# Editing a nanobody against thioredoxin

Our target was bacterial thioredoxin: MVLKFTDANFEDEVINSDMPVLVDFWAEWCGPCRMIAPIIERLAIDYLGQVKVGKLNVDENRETAIALGIMSIPTVMIFKDGKVLDTIIGYQPENVFREKIEKALKK

Our starting nanobody, numbered sequentially along its chain, was: QVQLVETGGGLVQPGGSLRLSCTASGFLFNLRSLTWYRQAPGKQRELVAVISPFNGKTNYTDSVRGRFTISRDNTKNMVYLQMNSLKPEDTAVYYCNVRKNNSWGQGTQVTVSS

Folding the sequences together gives this model.
């Protein structure tokens, strides 16, 4: 299940998480964001219990988007121990996301 | 790397005031709650005040409520503690930190004595 991240819950759900967190930054107007949505949904299922997977709407959650310097969407970030480990900008094939998730799990 | 530098401590008489400052780096400052702690000689480190990101909500331990004010400046990556009506029991080394960070700065000594 893809979680919903907001300005109100980002610190507790993402920054303070005990496991790695993948965050999909998107907006309603973003066509390419729809292209990666099926990938994000598969990752949420496949990594359940190992990686939190969720999305944050940048139009509805401007404080978090500004604080992270989100300049374009889609952007996907992987967090671990309160730090940004990897950033994936734009469309990428599914194996790129899986490789970065696996890197985060090894640490 | 997380770096926390506390300043502004000193020797003050009861009833006096001090303003502590903390410069923070090495983490996502704008997304984190910031906390002041203190440790008196022979005692465990205790929470003093916390300030949330974004909406700036604050909370205080009972012994300082109404006397201390925590604030933050996200443009300078600084957190402050304004301490008024100081009492001898406020004597401690004061530290700033974020949740789940195990590294501490040197702290700043506050001594309240007649």

Every structure and binding outcome here was computed rather than measured.

## F54H and R99K

We began with the binder's Phe54, in CDR2, which lay against target Asp7 and Glu63, and Arg99, in CDR3, which had no lasting contact. For the F54H and R99K variant, predicted binding grew stronger, and it became the current lead.

His54 hydrogen-bonded to target Glu63 and touched Asp7 and Ala8, while Lys99 grazed target Asn16. Binder Arg32 lost its salt bridge to target Glu11. The new hydrogen bond may have helped, but neither edit was tested alone.

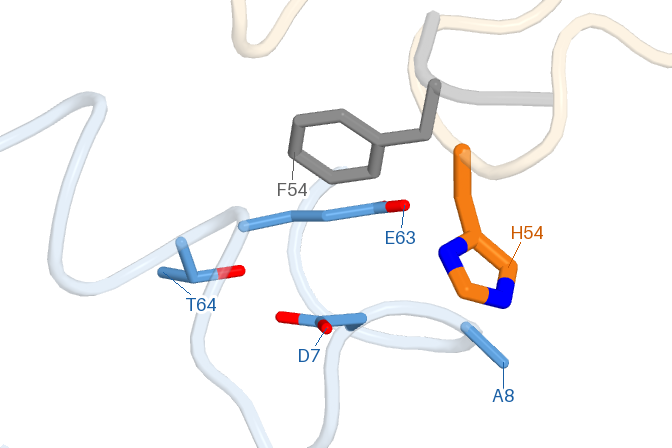
F54H beside target Asp7, Ala8, Glu63 and Thr64, with the old side chain gray, the new one orange and target residues blue. Here and below, any dashes link polar atoms that lie close in one sampled model; some don't hold up in repeat predictions, and the text doesn't count them.

## R32N and S33T

Over in CDR1, binder Arg32 rested on target Ile15, and Ser33 hydrogen-bonded to target Glu11. R32N with S33T left the modelled hold looser than the current lead's.

Thr33 preserved the hydrogen bonding, but Asn32 only brushed the target, so losing arginine's reach seemed the likelier cause.

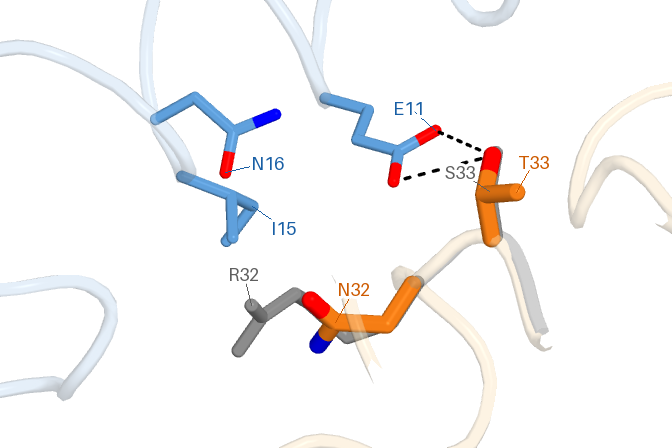
R32N and S33T near target Glu11, Ile15 and Asn16.

## R32S and S33Y

The same binder pair, facing target Ile15 and Glu11, next became serine and tyrosine. Introduced into the current lead, these edits produced a large loss in predicted binding.

No reliable binding geometry emerged. Perhaps tyrosine was too bulky for the space beside Glu11, while serine was too short to replace arginine.

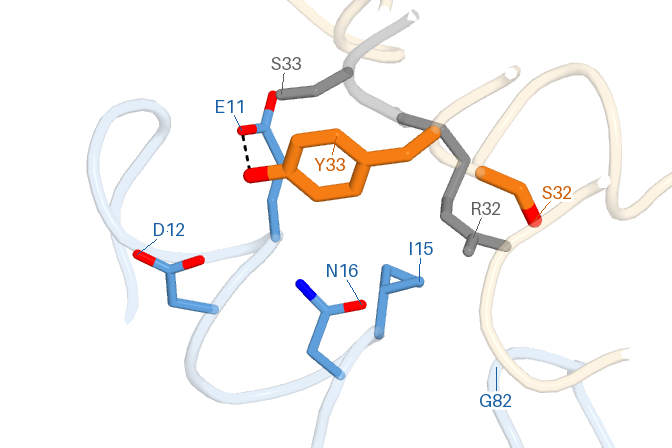
S33Y and R32S near target Glu11, Asp12, Ile15 and Asn16.

## S33T, H54F and N102P

Binder Ser33 bonded to target Glu11, His54 bonded to target Glu63, and Asn102 in CDR3 had no regular partner. Computationally, the binder carrying S33T, H54F and N102P bound more favorably than the current lead, and replaced it.

Thr33 kept the bonds to Glu11, and Phe54 again lay against target Asp7 and Glu63. Binder Arg32 regained its salt bridge, although Leu31 and Pro53 lost their packing against target Ile15 and Glu11, respectively. We could not apportion the credit, but histidine at position 54 was evidently dispensable.

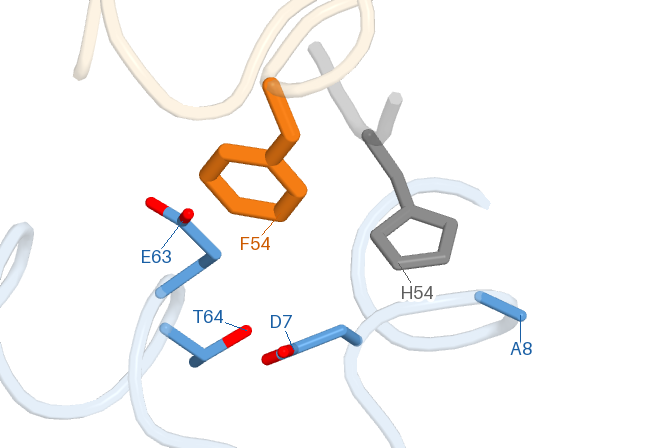
H54F near target Asp7, Ala8, Glu63 and Thr64.

## T33L and F54S

These edits removed the binder's hydroxyl beside target Glu11 and its ring against target Asp7 and Glu63. The predicted verdict on binding was much worse.

The binder could not be placed with confidence. Leucine's side chain cannot hydrogen-bond and serine offers little packing surface, so either edit could have hurt.

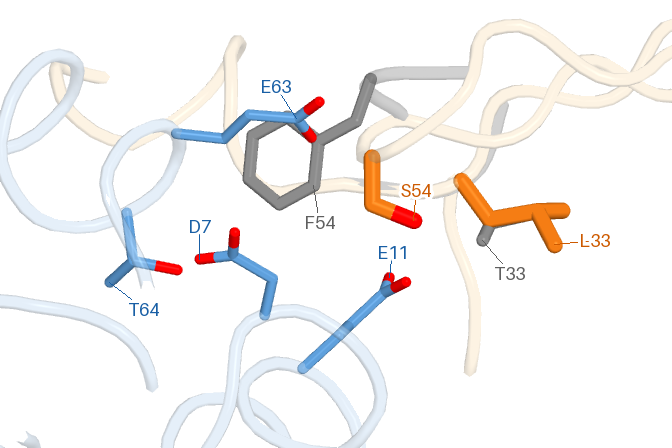
F54S and T33L near target Asp7, Glu11, Glu63 and Thr64.

## N30D and S52K

Binder Asn30, in CDR1, just grazed target Ala67, and Ser52, in CDR2, made no sustained contact. As a result of N30D and S52K, predicted affinity was gained, and both edits entered the current lead.

Asp30 still only grazed Ala67, and Lys52 found no steady partner. The contacts did not explain this gain.

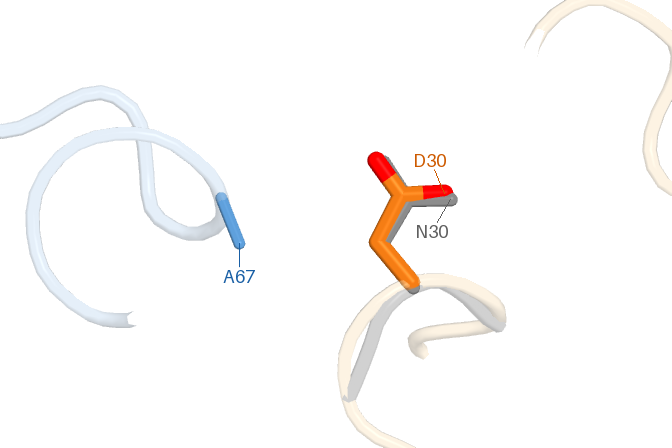
N30D beside target Ala67.

## L31A and P53N

Binder Leu31, in CDR1, nestled among the target's helical residues Phe10, Thr64, Ala67 and Leu68, while Pro53 skimmed target Glu11. With L31A and P53N, the computed strength of binding shrank sharply against the current lead.

Both new residues made only glancing contact, and binder Arg32 lost its polar bonds. New contacts elsewhere, including a salt bridge from binder Lys99 to target Asp12, did not compensate. Alanine was probably too small to cover that largely hydrophobic patch.

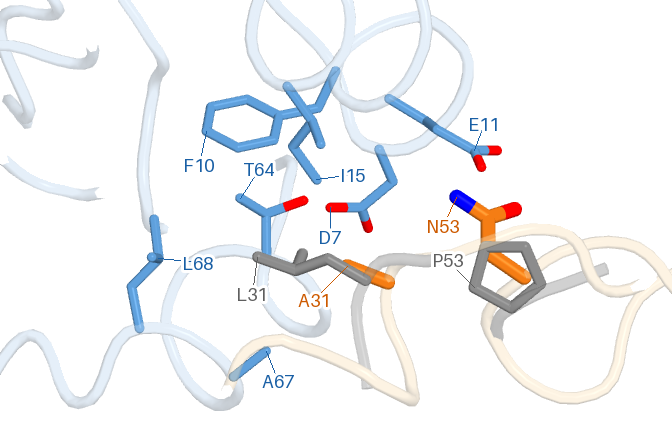
L31A and P53N near target Phe10, Glu11, Thr64, Ala67 and Leu68.

## L28V and R32E

In the current lead, Leu28 of CDR1 touched target Leu68. Arg32 paired with target Glu11, leaned on Ile15 and by now hydrogen-bonded to Asn16. L28V with R32E left the predicted grip far looser.

There was no trustworthy pose to inspect, but a negative charge placed beside Glu11 would plausibly have been repelled.

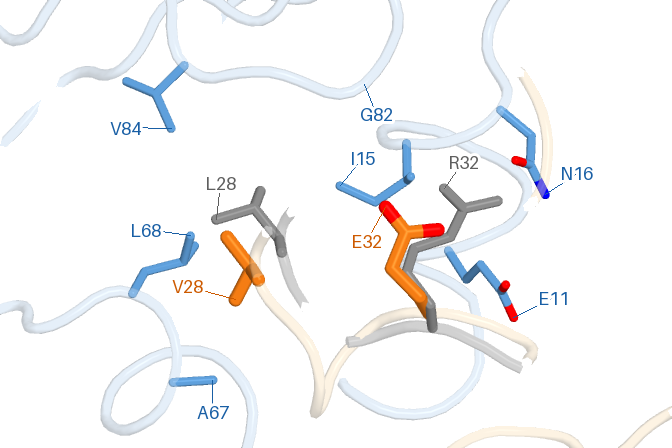
R32E and L28V near target Glu11, Ile15, Asn16 and Leu68.

## R32A and T33I

Binder Arg32 and Thr33 both held target Glu11. Introducing R32A and T33I into the current lead produced a steep loss in computed binding.

The complex was too uncertain to interpret, though neither new side chain could offer a carboxylate a charge or a hydrogen bond.

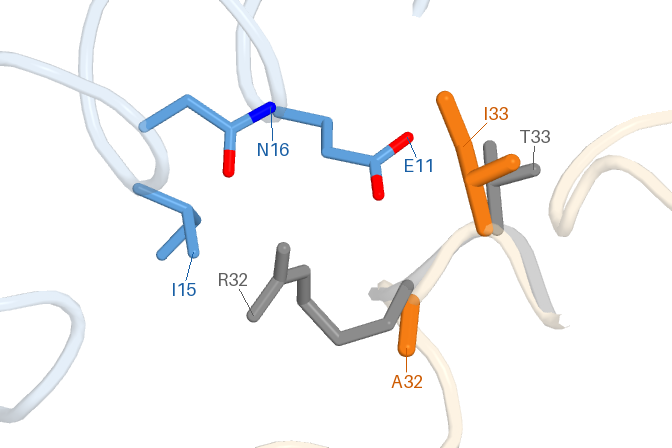
R32A and T33I laid onto the earlier design's pose, near target Glu11, Ile15 and Asn16.

## L28G and F54S

Here the binder gave up the leucine against target Leu68 and the ring against target Asp7 and Glu63. Computationally, this variant bound far less favorably than the current lead.

It settled into no convincing arrangement. Lost packing in both loops was a likely reason, and glycine may also have loosened CDR1.

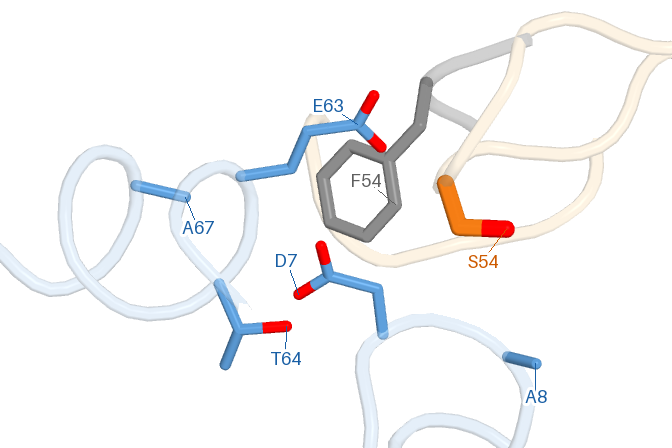
F54S near target Asp7, Ala8, Glu63 and Thr64.

## G26Y and R32M

Binder Gly26, in CDR1, lightly touched target Lys83, while Arg32 engaged target Glu11, Ile15 and Asn16. For G26Y with R32M, the computed verdict was greatly weakened binding.

Tyr26 packed against target Gly82 and hydrogen-bonded to its backbone. Met32 lay against Glu11 and Ile15 without arginine's polar bonds, which suggested that packing alone was insufficient there.

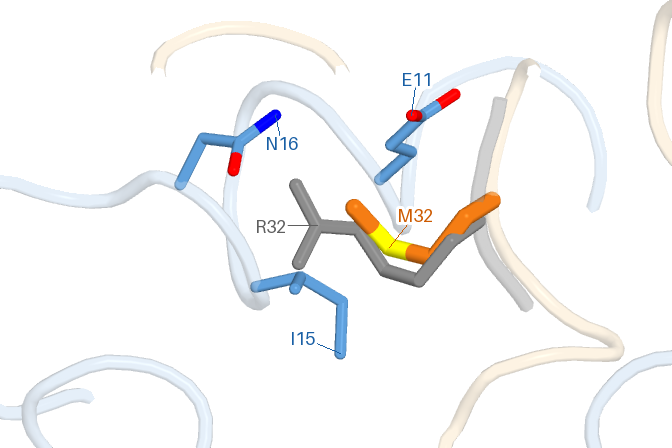
R32M near target Glu11, Ile15 and Asn16.

## L31H, R32K and T33Y

These edits changed the binder stretch that covered the target's Phe10 patch and held Glu11. As a result, much of the current lead's predicted affinity was lost.

Without a dependable pose, we could only suspect that polar histidine suited the patch poorly, or that tyrosine crowded Glu11.

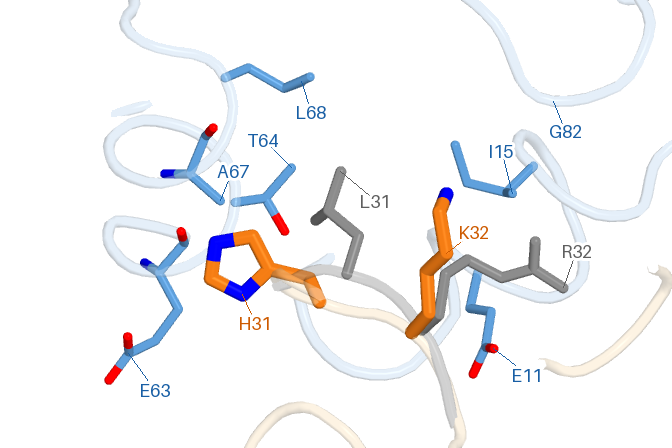
L31H and R32K laid onto the earlier design's pose, near target Glu11, Ile15, Thr64 and Leu68.

## F54K and K100Y

Binder Phe54 sat against target Asp7 and Glu63. Lys100, in CDR3, formed a salt bridge with target Asp18 and a hydrogen bond to the backbone of Asn16. With F54K and K100Y, predicted binding fell far below the current lead's.

The binder's placement became uncertain. Losing the ring, the salt bridge or both could have been responsible.

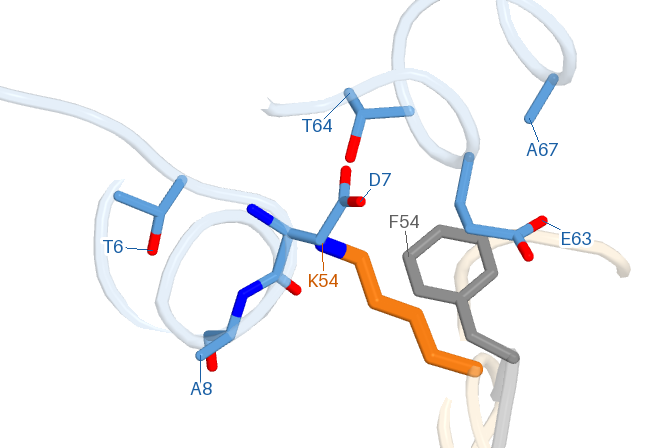
F54K laid onto the earlier design's pose, near target Asp7, Ala8 and Glu63.

## D30I, K57E and K100G

Binder Asp30 brushed target Ala67, Lys57 in CDR2 had no stable contact, and Lys100 held target Asn16 and Asp18. Together, D30I, K57E and K100G left the modelled hold looser than the current lead's.

Ile30 and Glu57 added no contacts, Gly100 merely skimmed Asn16, and binder Leu31 slipped off target Phe10. Binder Lys99 paired with target Asp12, but apparently could not make up for the missing Lys100.

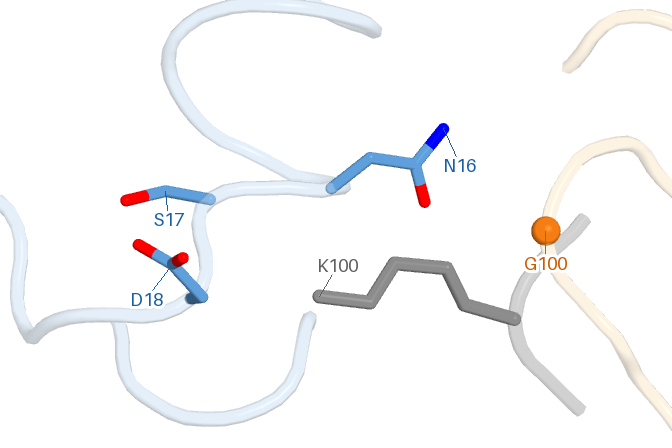
K100G near target Asn16, Ser17 and Asp18.

## P53I and F54N

Back in CDR2, binder Pro53 grazed target Glu11, and Phe54 covered target Asp7 and Glu63. Introduced into the current lead, P53I and F54N produced a loss in predicted binding.

Ile53 had no lasting contact, and Asn54 retained only Glu63. Binder Phe27 and Leu28 gained packing while Arg32 lost its contacts, suggesting that changes in CDR2 had shifted how CDR1 sat.

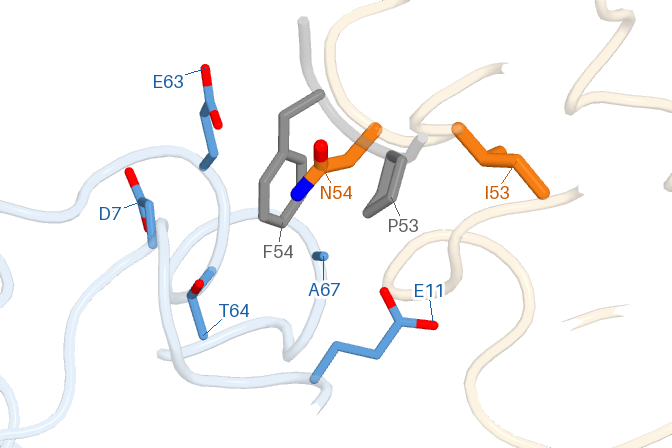
F54N and P53I near target Asp7, Glu11 and Glu63.

## G26L and R32K

Binder Gly26, at the edge of target Lys83, became leucine, and Arg32, bonded to target Glu11 and Asn16, became lysine. Computationally, this binder bound less favorably than the current lead.

Leu26 found no partner, and Lys32 kept only the packing against target Ile15. Positive charge alone seemed unable to replace arginine's longer, forked side chain.

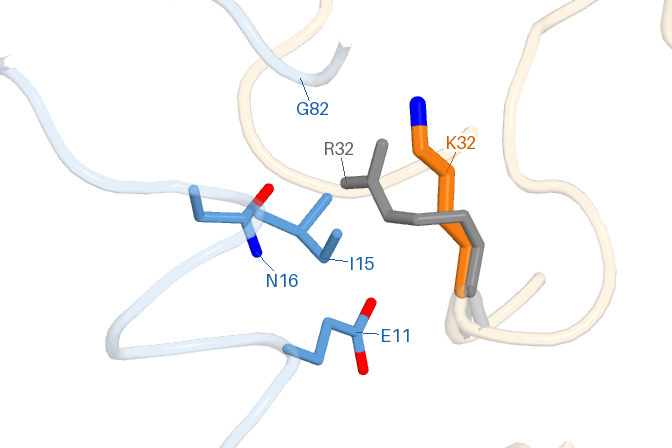
R32K near target Glu11, Ile15 and Asn16.

## L31F and F54W

These edits enlarged binder Leu31, on the target's Phe10 patch, and Phe54, against target Asp7 and Glu63. The predicted verdict was much poorer binding than the current lead's.

Phe31 kept leucine's partners and added target Ile15, while Trp54 left Asp7 and lay against Glu63, Thr64 and Ala67. The contacts did not readily explain so large a loss, though the bigger rings may have fitted awkwardly.

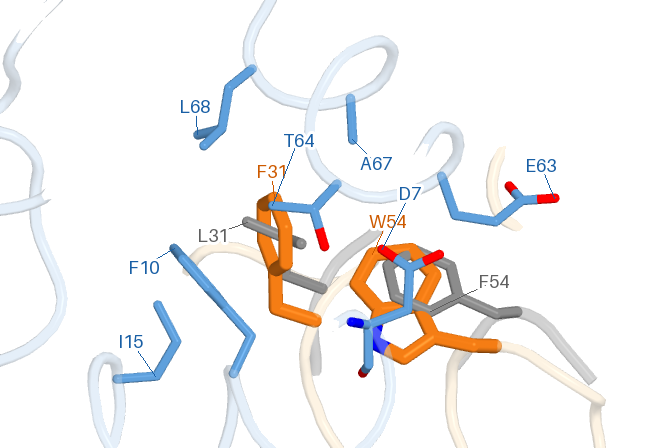
L31F and F54W near target Asp7, Phe10, Ile15, Glu63 and Leu68.

## N30D, S33T, S52K, R99K and N102P together

The best design overall was the lead established by N30D and S52K. It was predicted to bind far better than the starting nanobody, with moderate confidence in its interface.

Its sequence was: QVQLVETGGGLVQPGGSLRLSCTASGFLFDLRTLTWYRQAPGKQRELVAVIKPFNGKTNYTDSVRGRFTISRDNTKNMVYLQMNSLKPEDTAVYYCNVKKNPSWGQGTQVTVSS

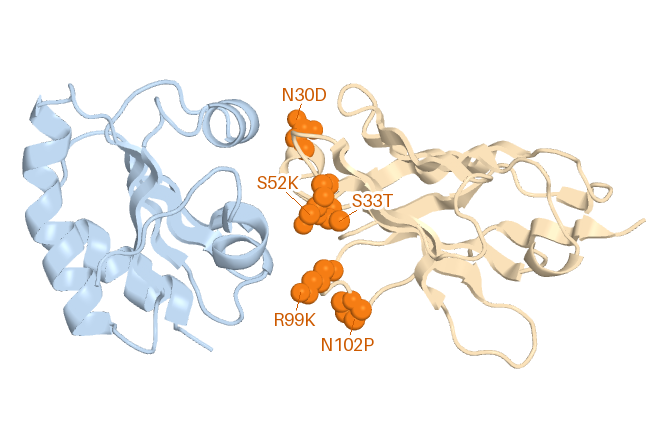
The whole final complex, with the target pale blue, the binder pale orange and side chains that differ from the start as orange spheres.

So what did this target want? The predictions favored leucines at binder positions 28 and 31 against the target's hydrophobic helical surface, and a ring at 54, phenylalanine or possibly histidine, against Asp7 and Glu63. They favored binder Arg32 and a small hydroxyl side chain at 33 to hold target Glu11, with binder Lys100 reaching target Asn16 and Asp18. The gains largely preserved this chemistry, and most retained edits lay at or beyond the interface's edge.

The predictions disfavored variants that replaced Arg32, even with lysine, put bulky or nonpolar residues at 33, shortened Leu28, resized Leu31, removed Lys100, or gave position 54 tryptophan or no ring. Because the edits always came in groups, each of these preferences remained an inference.